Side-chain replacements in a minibinder against a PemK/MazF family toxin

The target is a PemK/MazF family toxin of a type II toxin-antitoxin system from Chitinophagaceae: MFSPRQIIYITPFYFKNGNTPKPKYLVVLANESNKTIVASLTTRTNHVPSFVNKSHGCINIDDRCYNAYVFDPGKIIGDAGFFFPDPRPTFIYGNEVDDFDVTTLESVYPIEGVDYEIKDTLKQDEYESLIKCLQASRSVKRKIKKLLSNL

The starting binder is an 84-residue minibinder: MSLLEFMLELYRKYTPNLPEEHKRLGESIARDVVRRDPSLAKRLKEEYKEATLSGDEAEERAVLKEFFAPIRVGMVNELYHKNQ

In silico complex, binder last:
Amino acid sequence: MFSPRQIIYITPFYFKNGNTPKPKYLVVLANESNKTIVASLTTRTNHVPSFVNKSHGCINIDDRCYNAYVFDPGKIIGDAGFFFPDPRPTFIYGNEVDDFDVTTLESVYPIEGVDYEIKDTLKQDEYESLIKCLQASRSVKRKIKKLLSNL
Amino acid sequence: MSLLEFMLELYRKYTPNLPEEHKRLGESIARDVVRRDPSLAKRLKEEYKEATLSGDEAEERAVLKEFFAPIRVGMVNELYHKNQ
């Protein structure tokens, strides 16, 4: 179903915590042990420390337990030319990286073109930078860091 | 075939690779959707048939999205709690 480096747009995405479903971009990080590891994307900045330079790439501040990966607006990050359409920077926060059972994802989102759309495949160098950023994080959940160490 | 049979076959058509337990769960939820709102189910059946006959893929996807929306809610309620 989902493959590593895919950029997925789901309409709507259902949150584990029961928040109101809404359209979301996801990046597929890995498939390990019958789990799909995904990173949700947001333009929300309400938890970004004010001193942080929000340039493209990894932000990792261990003493604040803060970890994020930034995509500059309009930068082409996909093999087929994809960029995020929002004029604001887009973030992956390490503490919001999550895993789902593959069968749960298939059961909730069964139909490509209806439940989700595959927008592009993240460029290999961008994917490697993102994975290294998350592997270095103190805010990514321990179980997910274990799954990512198998890459 | 009956309205219910049509809508359950429609569900199965788009979920062929699910484990049987999850497929039966989704069928049970789809049955409840049809039972609680048969007017909606009848409209979606007619719209699906018209879209497929005319080759209107965008309308076909829109009908499927509307049909599967309440089923997705039910699947989330059942599977997210079990996996939490």

The site joins two stretches of the target. One runs from T11 to N19 and is mostly loop. The other comprises F100 on a strand, a helix spanning T103 to V108, and a loop from Y109 to D115. The binder lays its fourth helix across both, while its first two helices and their connecting loop meet the second stretch. All structures and binding outcomes described here are computational predictions, and none has been measured. Each trial alters the template, meaning the best design so far.

1. The replacement Y80->I alters a fourth-helix tyrosine that hydrogen-bonds to the backbone of target Y14 and lies against target Y14, F15, K16, F100 and T104. It is predicted to improve binding and enters the template. I80 keeps only the contacts with K16 and T104, and binder N83 loses its hydrogen bond to T104, but binder H81 now bonds to the F15 backbone and touches K16. A smaller hydrophobic side chain may let the helix end settle differently against the loop.

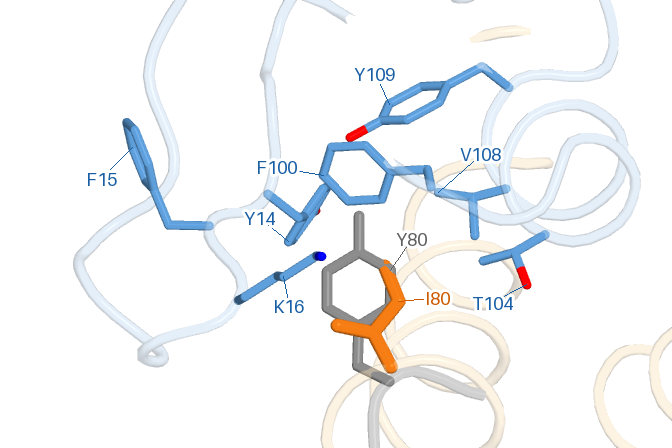
Y80->I near target Y14, F15, K16, F100 and T104, with the old side chain in gray, the new one in orange and target residues in blue. Each close-up shows one of several predicted models, with close polar atoms joined by dashes; the description keeps to bonds found in a majority of the models.

2. R72->K and L79->W are made together in the fourth helix. R72 forms a salt bridge with target D115 and rests on target Y14, V108 and Y109, while L79 grazes target T104 and S107. The predicted effect is strongly negative. K72 keeps the salt bridge but loses Y109. W79 reaches target K16, F100 and T104, while binder I80 loses T104 and binder H81 loses its hydrogen bond. Either crowding by tryptophan or the loss of arginine could be responsible.

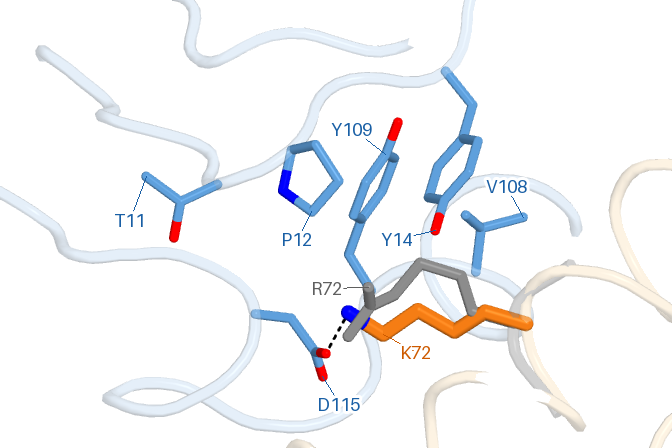
R72->K beside target Y14, V108, Y109 and D115.

3. H81->L replaces the histidine that bonds to the backbone of target F15 and touches target K16. The change is predicted to be tolerated, without gain, so the template stands. L81 only brushes target F15, K16 and G18, while binder Q84 picks up K16. The hydrogen bond appears dispensable, or else the new contact offsets its loss.

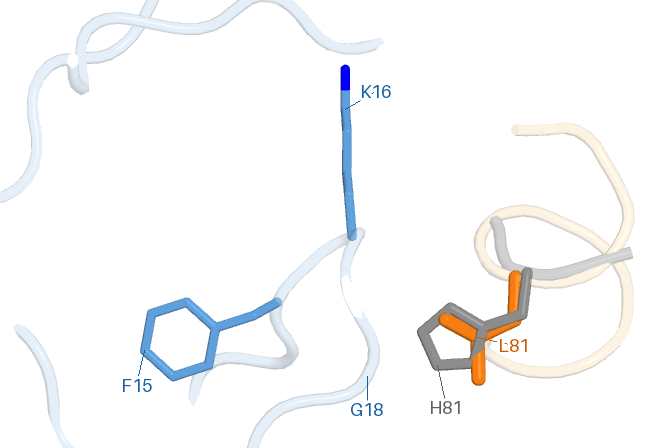
H81->L beside target F15, K16 and G18.

4. I80->D puts an acid in place of the isoleucine lying against target K16 and T104. By the model, this variant is far less likely to bind. No reliable bound arrangement emerges, so its contacts cannot be read. The nearby lysine might seem a partner for aspartate, but stripping water from a short, charged side chain probably costs more than that pairing returns.

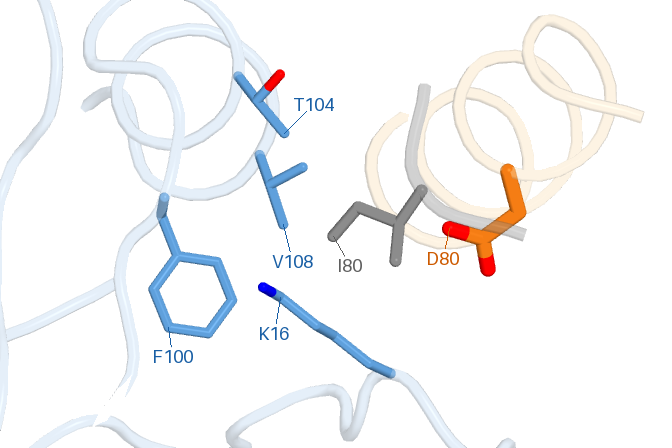
I80->D with target K16, F100, T104 and V108.

5. Earlier in the fourth helix, L64->H changes a leucine whose one target partner is V114. It is expected to hurt considerably. H64 still meets V114, but binder R61 loses that residue, binder F68 loses target P110, and binder R72 trades target Y109 for P110. A flat, polar ring seems a poor match for valine and may disturb the seating of the helix.

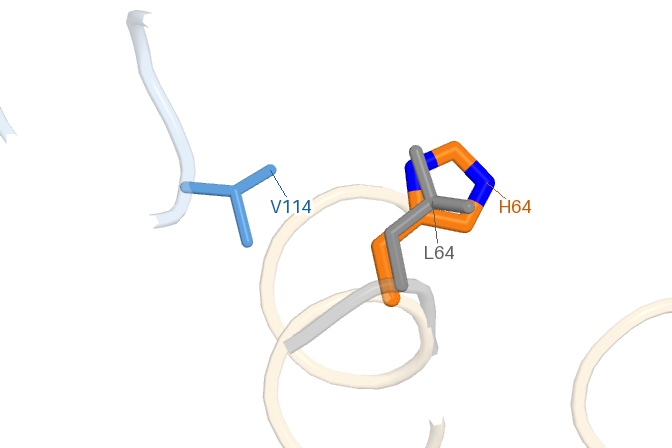
L64->H next to target V114.

6. This trial combines R72->K with V76->I. Both original residues lie on target Y14 and V108, and R72 also engages target Y109 and D115. The pair is predicted to be highly damaging. K72 again keeps the salt bridge and loses Y109, while I76 retains valine's partners. Lysine has now featured in two large setbacks, suggesting that charge alone cannot replace arginine's broad guanidinium group, although the extra carbon at position 76 may also matter.

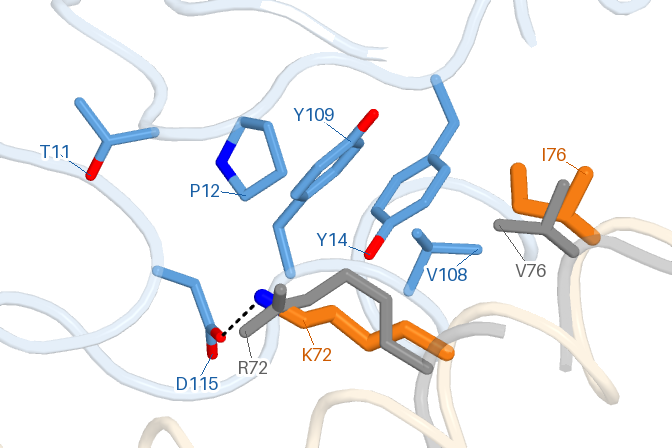
R72->K and V76->I among target Y14, V108, Y109 and D115.

7. K45->E reverses a charge in the third helix, at a position with no persistent target contact. The predicted effect is neutral, and the template keeps K45. E45 makes no lasting contact either, and is presumably too far from the site for its charge to count.

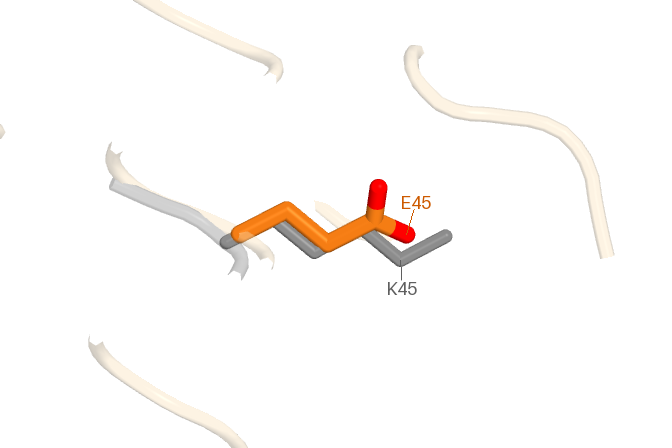
K45->E, with no target residue near enough to be drawn.

8. R61->H and F68->K both face the target's second stretch, where R61 touches G113 and V114 and F68 covers P110 and I111. Together they are predicted to impair binding severely. Both new residues keep those partners, and H61 adds a hydrogen bond to the G113 backbone, but binder K65 loses its bond to the V114 backbone. Exchanging an aromatic ring for a charge over two nonpolar residues is a plausible cause, though the replacements are not separated.

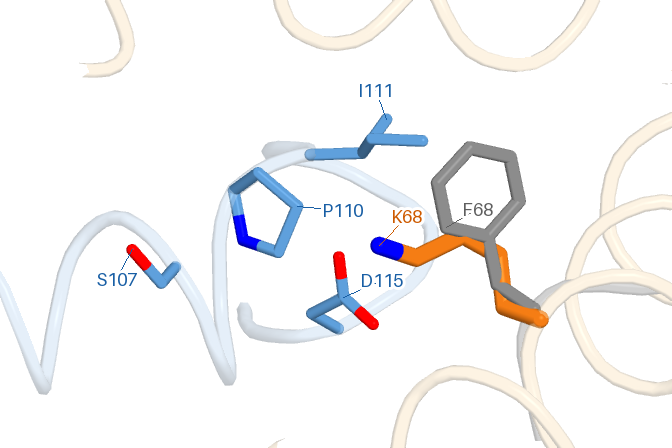
F68->K near target S107, P110, I111 and D115.

9. L64->F exchanges the leucine on target V114 for a larger hydrophobic residue. The model makes binding much less likely. F64 meets target I111 instead of V114, binder R61 loses target G113, and binder K65 loses its hydrogen bonds to target T11. Since polar and nonpolar rings both fare poorly here, the position appears to need leucine's shape as well as its hydrophobicity.

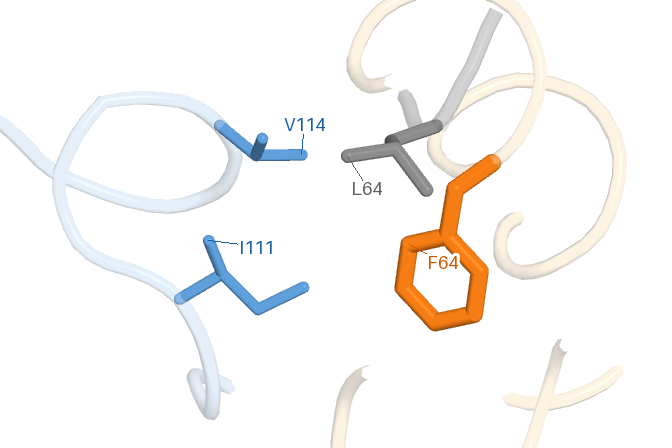
L64->F with target I111 and V114.

10. L64->I is paired with V76->K. The leucine contacts target V114, and the valine sits on target Y14 and V108. A large loss of binding is predicted. Both positions keep their partners, yet binder K65 loses its hydrogen bonds to target T11 and V114. A long, charged lysine probably suits the nonpolar patch badly, although the altered branching at position 64 could contribute.

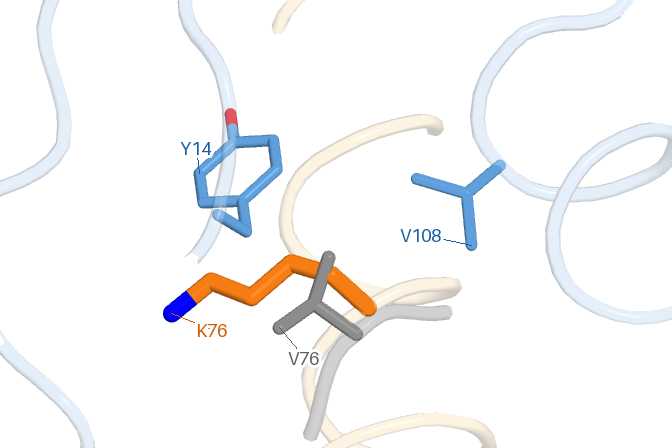
V76->K against target Y14 and V108.

11. V76->L, made alone, adds one carbon to the residue on target Y14 and V108 and moves its branch point outward. This is predicted to be very damaging. The binder can no longer be placed on the target with confidence, so there are no contacts to explain the result. Together with the isoleucine and lysine variants, it suggests little room for anything larger than valine.

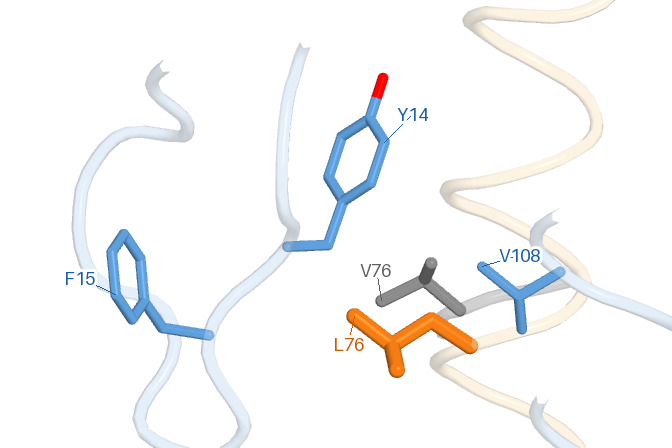
V76->L with target Y14, F15 and V108.

12. L64->H and R72->G change the leucine on target V114 and the arginine that spans target Y14, V108, Y109 and D115. The combination is expected to hurt badly, and it yields no dependable model of the complex. H64 is already unfavorable alone. Glycine likely compounds this, since it cannot form the salt bridge and tends to destabilize helices.

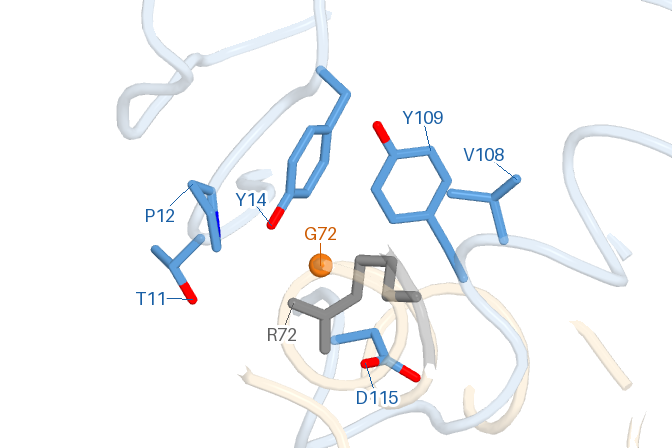
R72->G, with the variant laid onto the template's pose, near target Y14, V108, Y109 and D115.

13. L18->W enlarges a residue in the loop after the binder's first helix, where leucine touches target E106 and S107. The predicted effect is sharply negative. W18 keeps both partners, bonds to the E106 backbone and reaches target P110, but binder T15 and F68 both lose P110. The indole seems to gain its contacts by displacing better-placed neighbors.

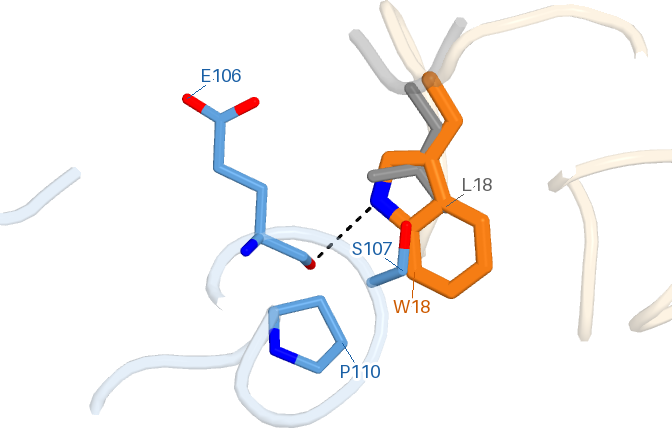
L18->W beside target E106, S107 and P110.

14. L18->V shortens the same leucine on target E106 and S107, and N83->K alters a fourth-helix residue with no stable target contact. The pair is predicted to be advantageous, and both pass into the template. V18 touches only S107, and K83 finds no regular partner. The contacts do not explain the gain, which might reflect an easier fit of the loop or a change at the helix end.

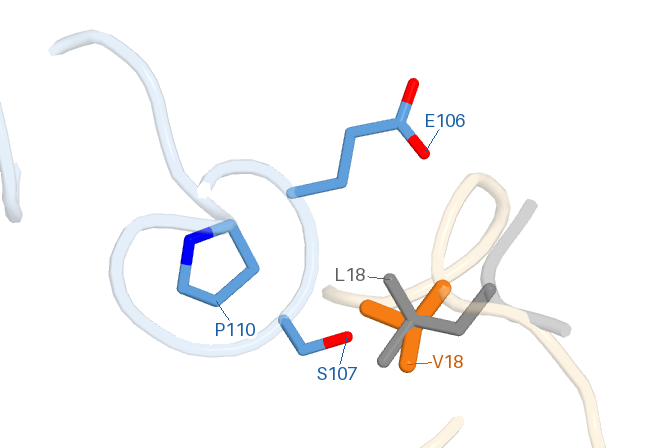
L18->V beside target E106, S107 and P110.

15. I80->Q and Q84->D modify the binder's C-terminal end, where both original residues touch target K16 and I80 also meets target T104. The variant is less likely to bind, by the model. Both positions retain K16, but binder H81 loses it. Q80 gives up T104 and bonds to the backbone of target Y14, as the starting tyrosine does. Compact nonpolar contact may be worth more here than that bond, though D84 could share the blame.

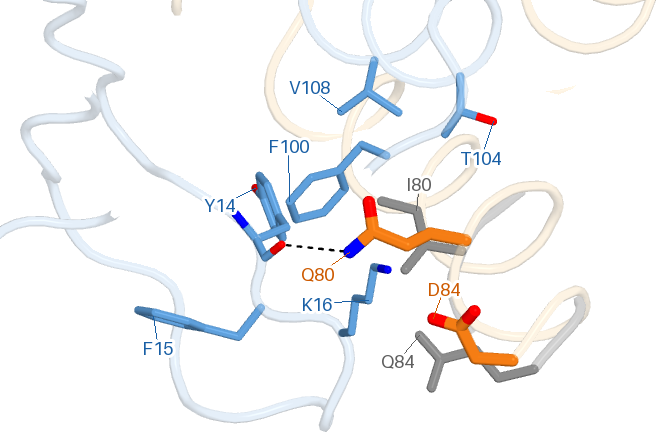
I80->Q and Q84->D near target Y14, K16, F100 and T104.

16. V18->L restores leucine where valine touches target S107, and V73->E alters a fourth-helix valine on target Y14. These replacements are predicted to impair binding. L18 regains target E106, and E73 still meets Y14, so no lost contact accounts for the decline. It could come from the bulkier loop residue, from an acid beside an aromatic ring, or from both.

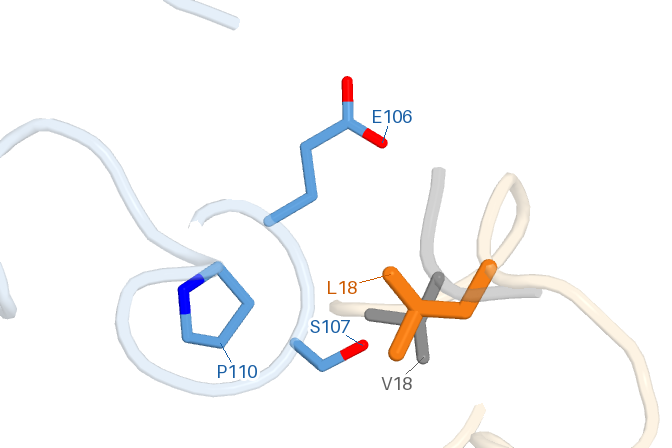
V18->L with target E106, S107 and P110.

17. M75->L accompanies H81->Y in the fourth helix. M75 rests on target S107, while H81 bonds to the backbone of target F15 and touches target K16. The predicted effect is positive, and the template takes both. L75 only skims target S107 and V108, and Y81 exchanges histidine's contacts for target G18. Binder I80 gains target F100 as binder V73 leaves target Y14. Glycine exposes backbone on which a ring can lie, which may favor tyrosine, but neither replacement is tested alone.

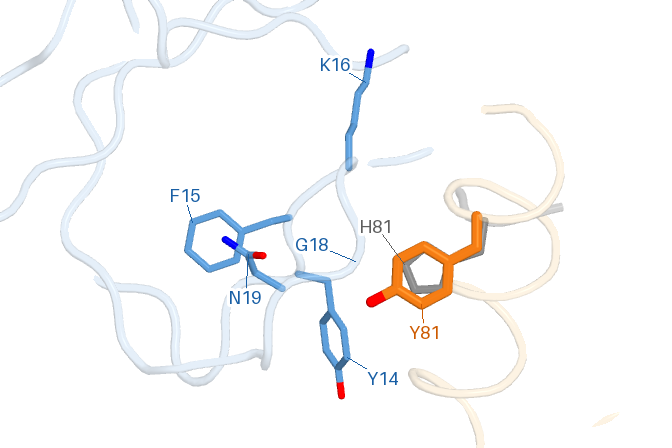
H81->Y along target F15, K16, G18 and N19.

18. M7->F changes a first-helix residue with no sustained target contact, and V18->L lengthens the valine on target S107. The pair is expected to hurt. F7 remains without a partner. L18 adds target E106 and binder L79 gains target T104, but binder T15 loses target P110 and binder H22 no longer packs against S107. A second decline involving L18 supports a preference for valine, although phenylalanine could also disturb the binder's fold.

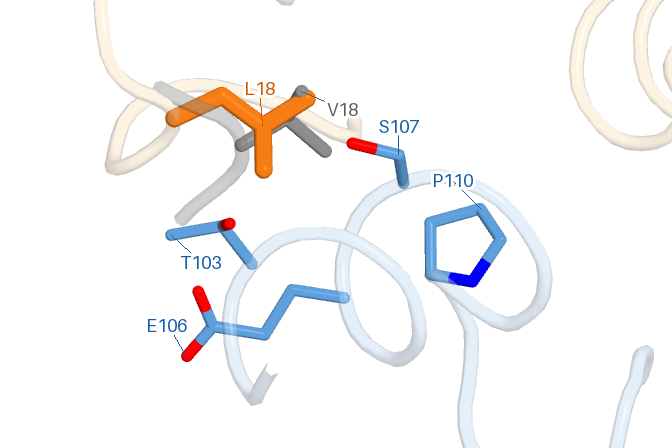
V18->L near target T103, E106, S107 and P110.

19. Y81->Q and Q84->A replace the ring on target G18 and the terminal glutamine on target K16. The change is predicted to be damaging, and the template is retained. Q81 recovers the hydrogen bond to the backbone of target F15, while A84 holds no contact. Binder I80 loses target F100 and binder V73 returns to target Y14, reversing the shift seen in trial 17. This hints that tyrosine supports the preferred seating, though the lost K16 contact may also count.

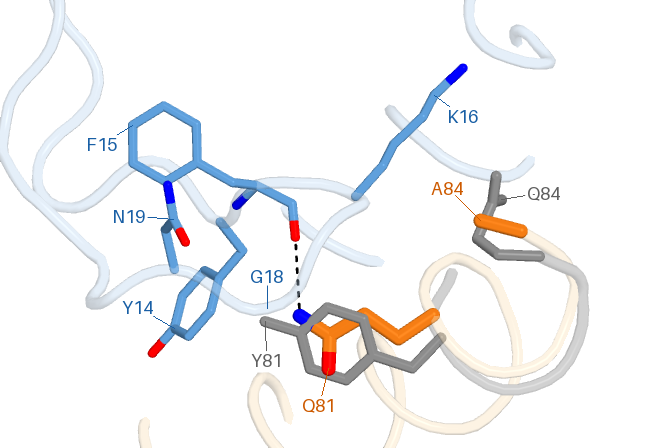
Y81->Q and Q84->A along target F15, K16, G18 and N19.

The best design is the template from trial 17, which carries L18->V, M75->L, Y80->I, H81->Y and N83->K. Its interface is predicted with confidence, and by the model it is far more likely to bind than the starting design.

Its sequence is: MSLLEFMLELYRKYTPNVPEEHKRLGESIARDVVRRDPSLAKRLKEEYKEATLSGDEAEERAVLKEFFAPIRVGLVNELIYKKQ

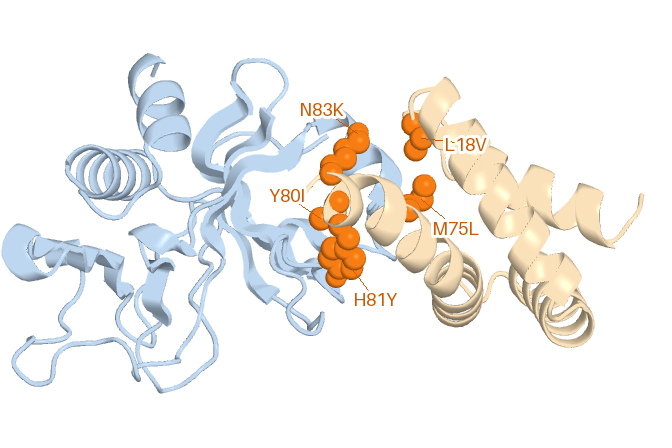
The whole final complex, with the target in pale blue, the binder in pale orange and the side chains that differ from the start as orange spheres.

Against this target, the predictions favor a helix with closely fitted nonpolar side chains: leucine at 64 on target V114, valine at 76 on target Y14 and V108, and isoleucine at 80 among target K16, F100 and T104. Single replacements support each of these. Paired replacements suggest, less firmly, phenylalanine at 68 over target P110 and I111, arginine at 72 bridging to target D115, tyrosine at 81 on target G18, and a small valine at loop position 18 beside target S107. Binder K65 and H22 supply hydrogen bonds, to target T11 and V114 and to target T103 and S107 respectively, but neither is varied.

The predictions disfavor rings at 64, added bulk at 18 or 76, an acid at 80, and probably any shortening of R72 or a charge at 68. An extra contact or hydrogen bond is no assurance of better predicted binding, and the favored side chain generally appears to be one that fills its place without unseating its neighbors.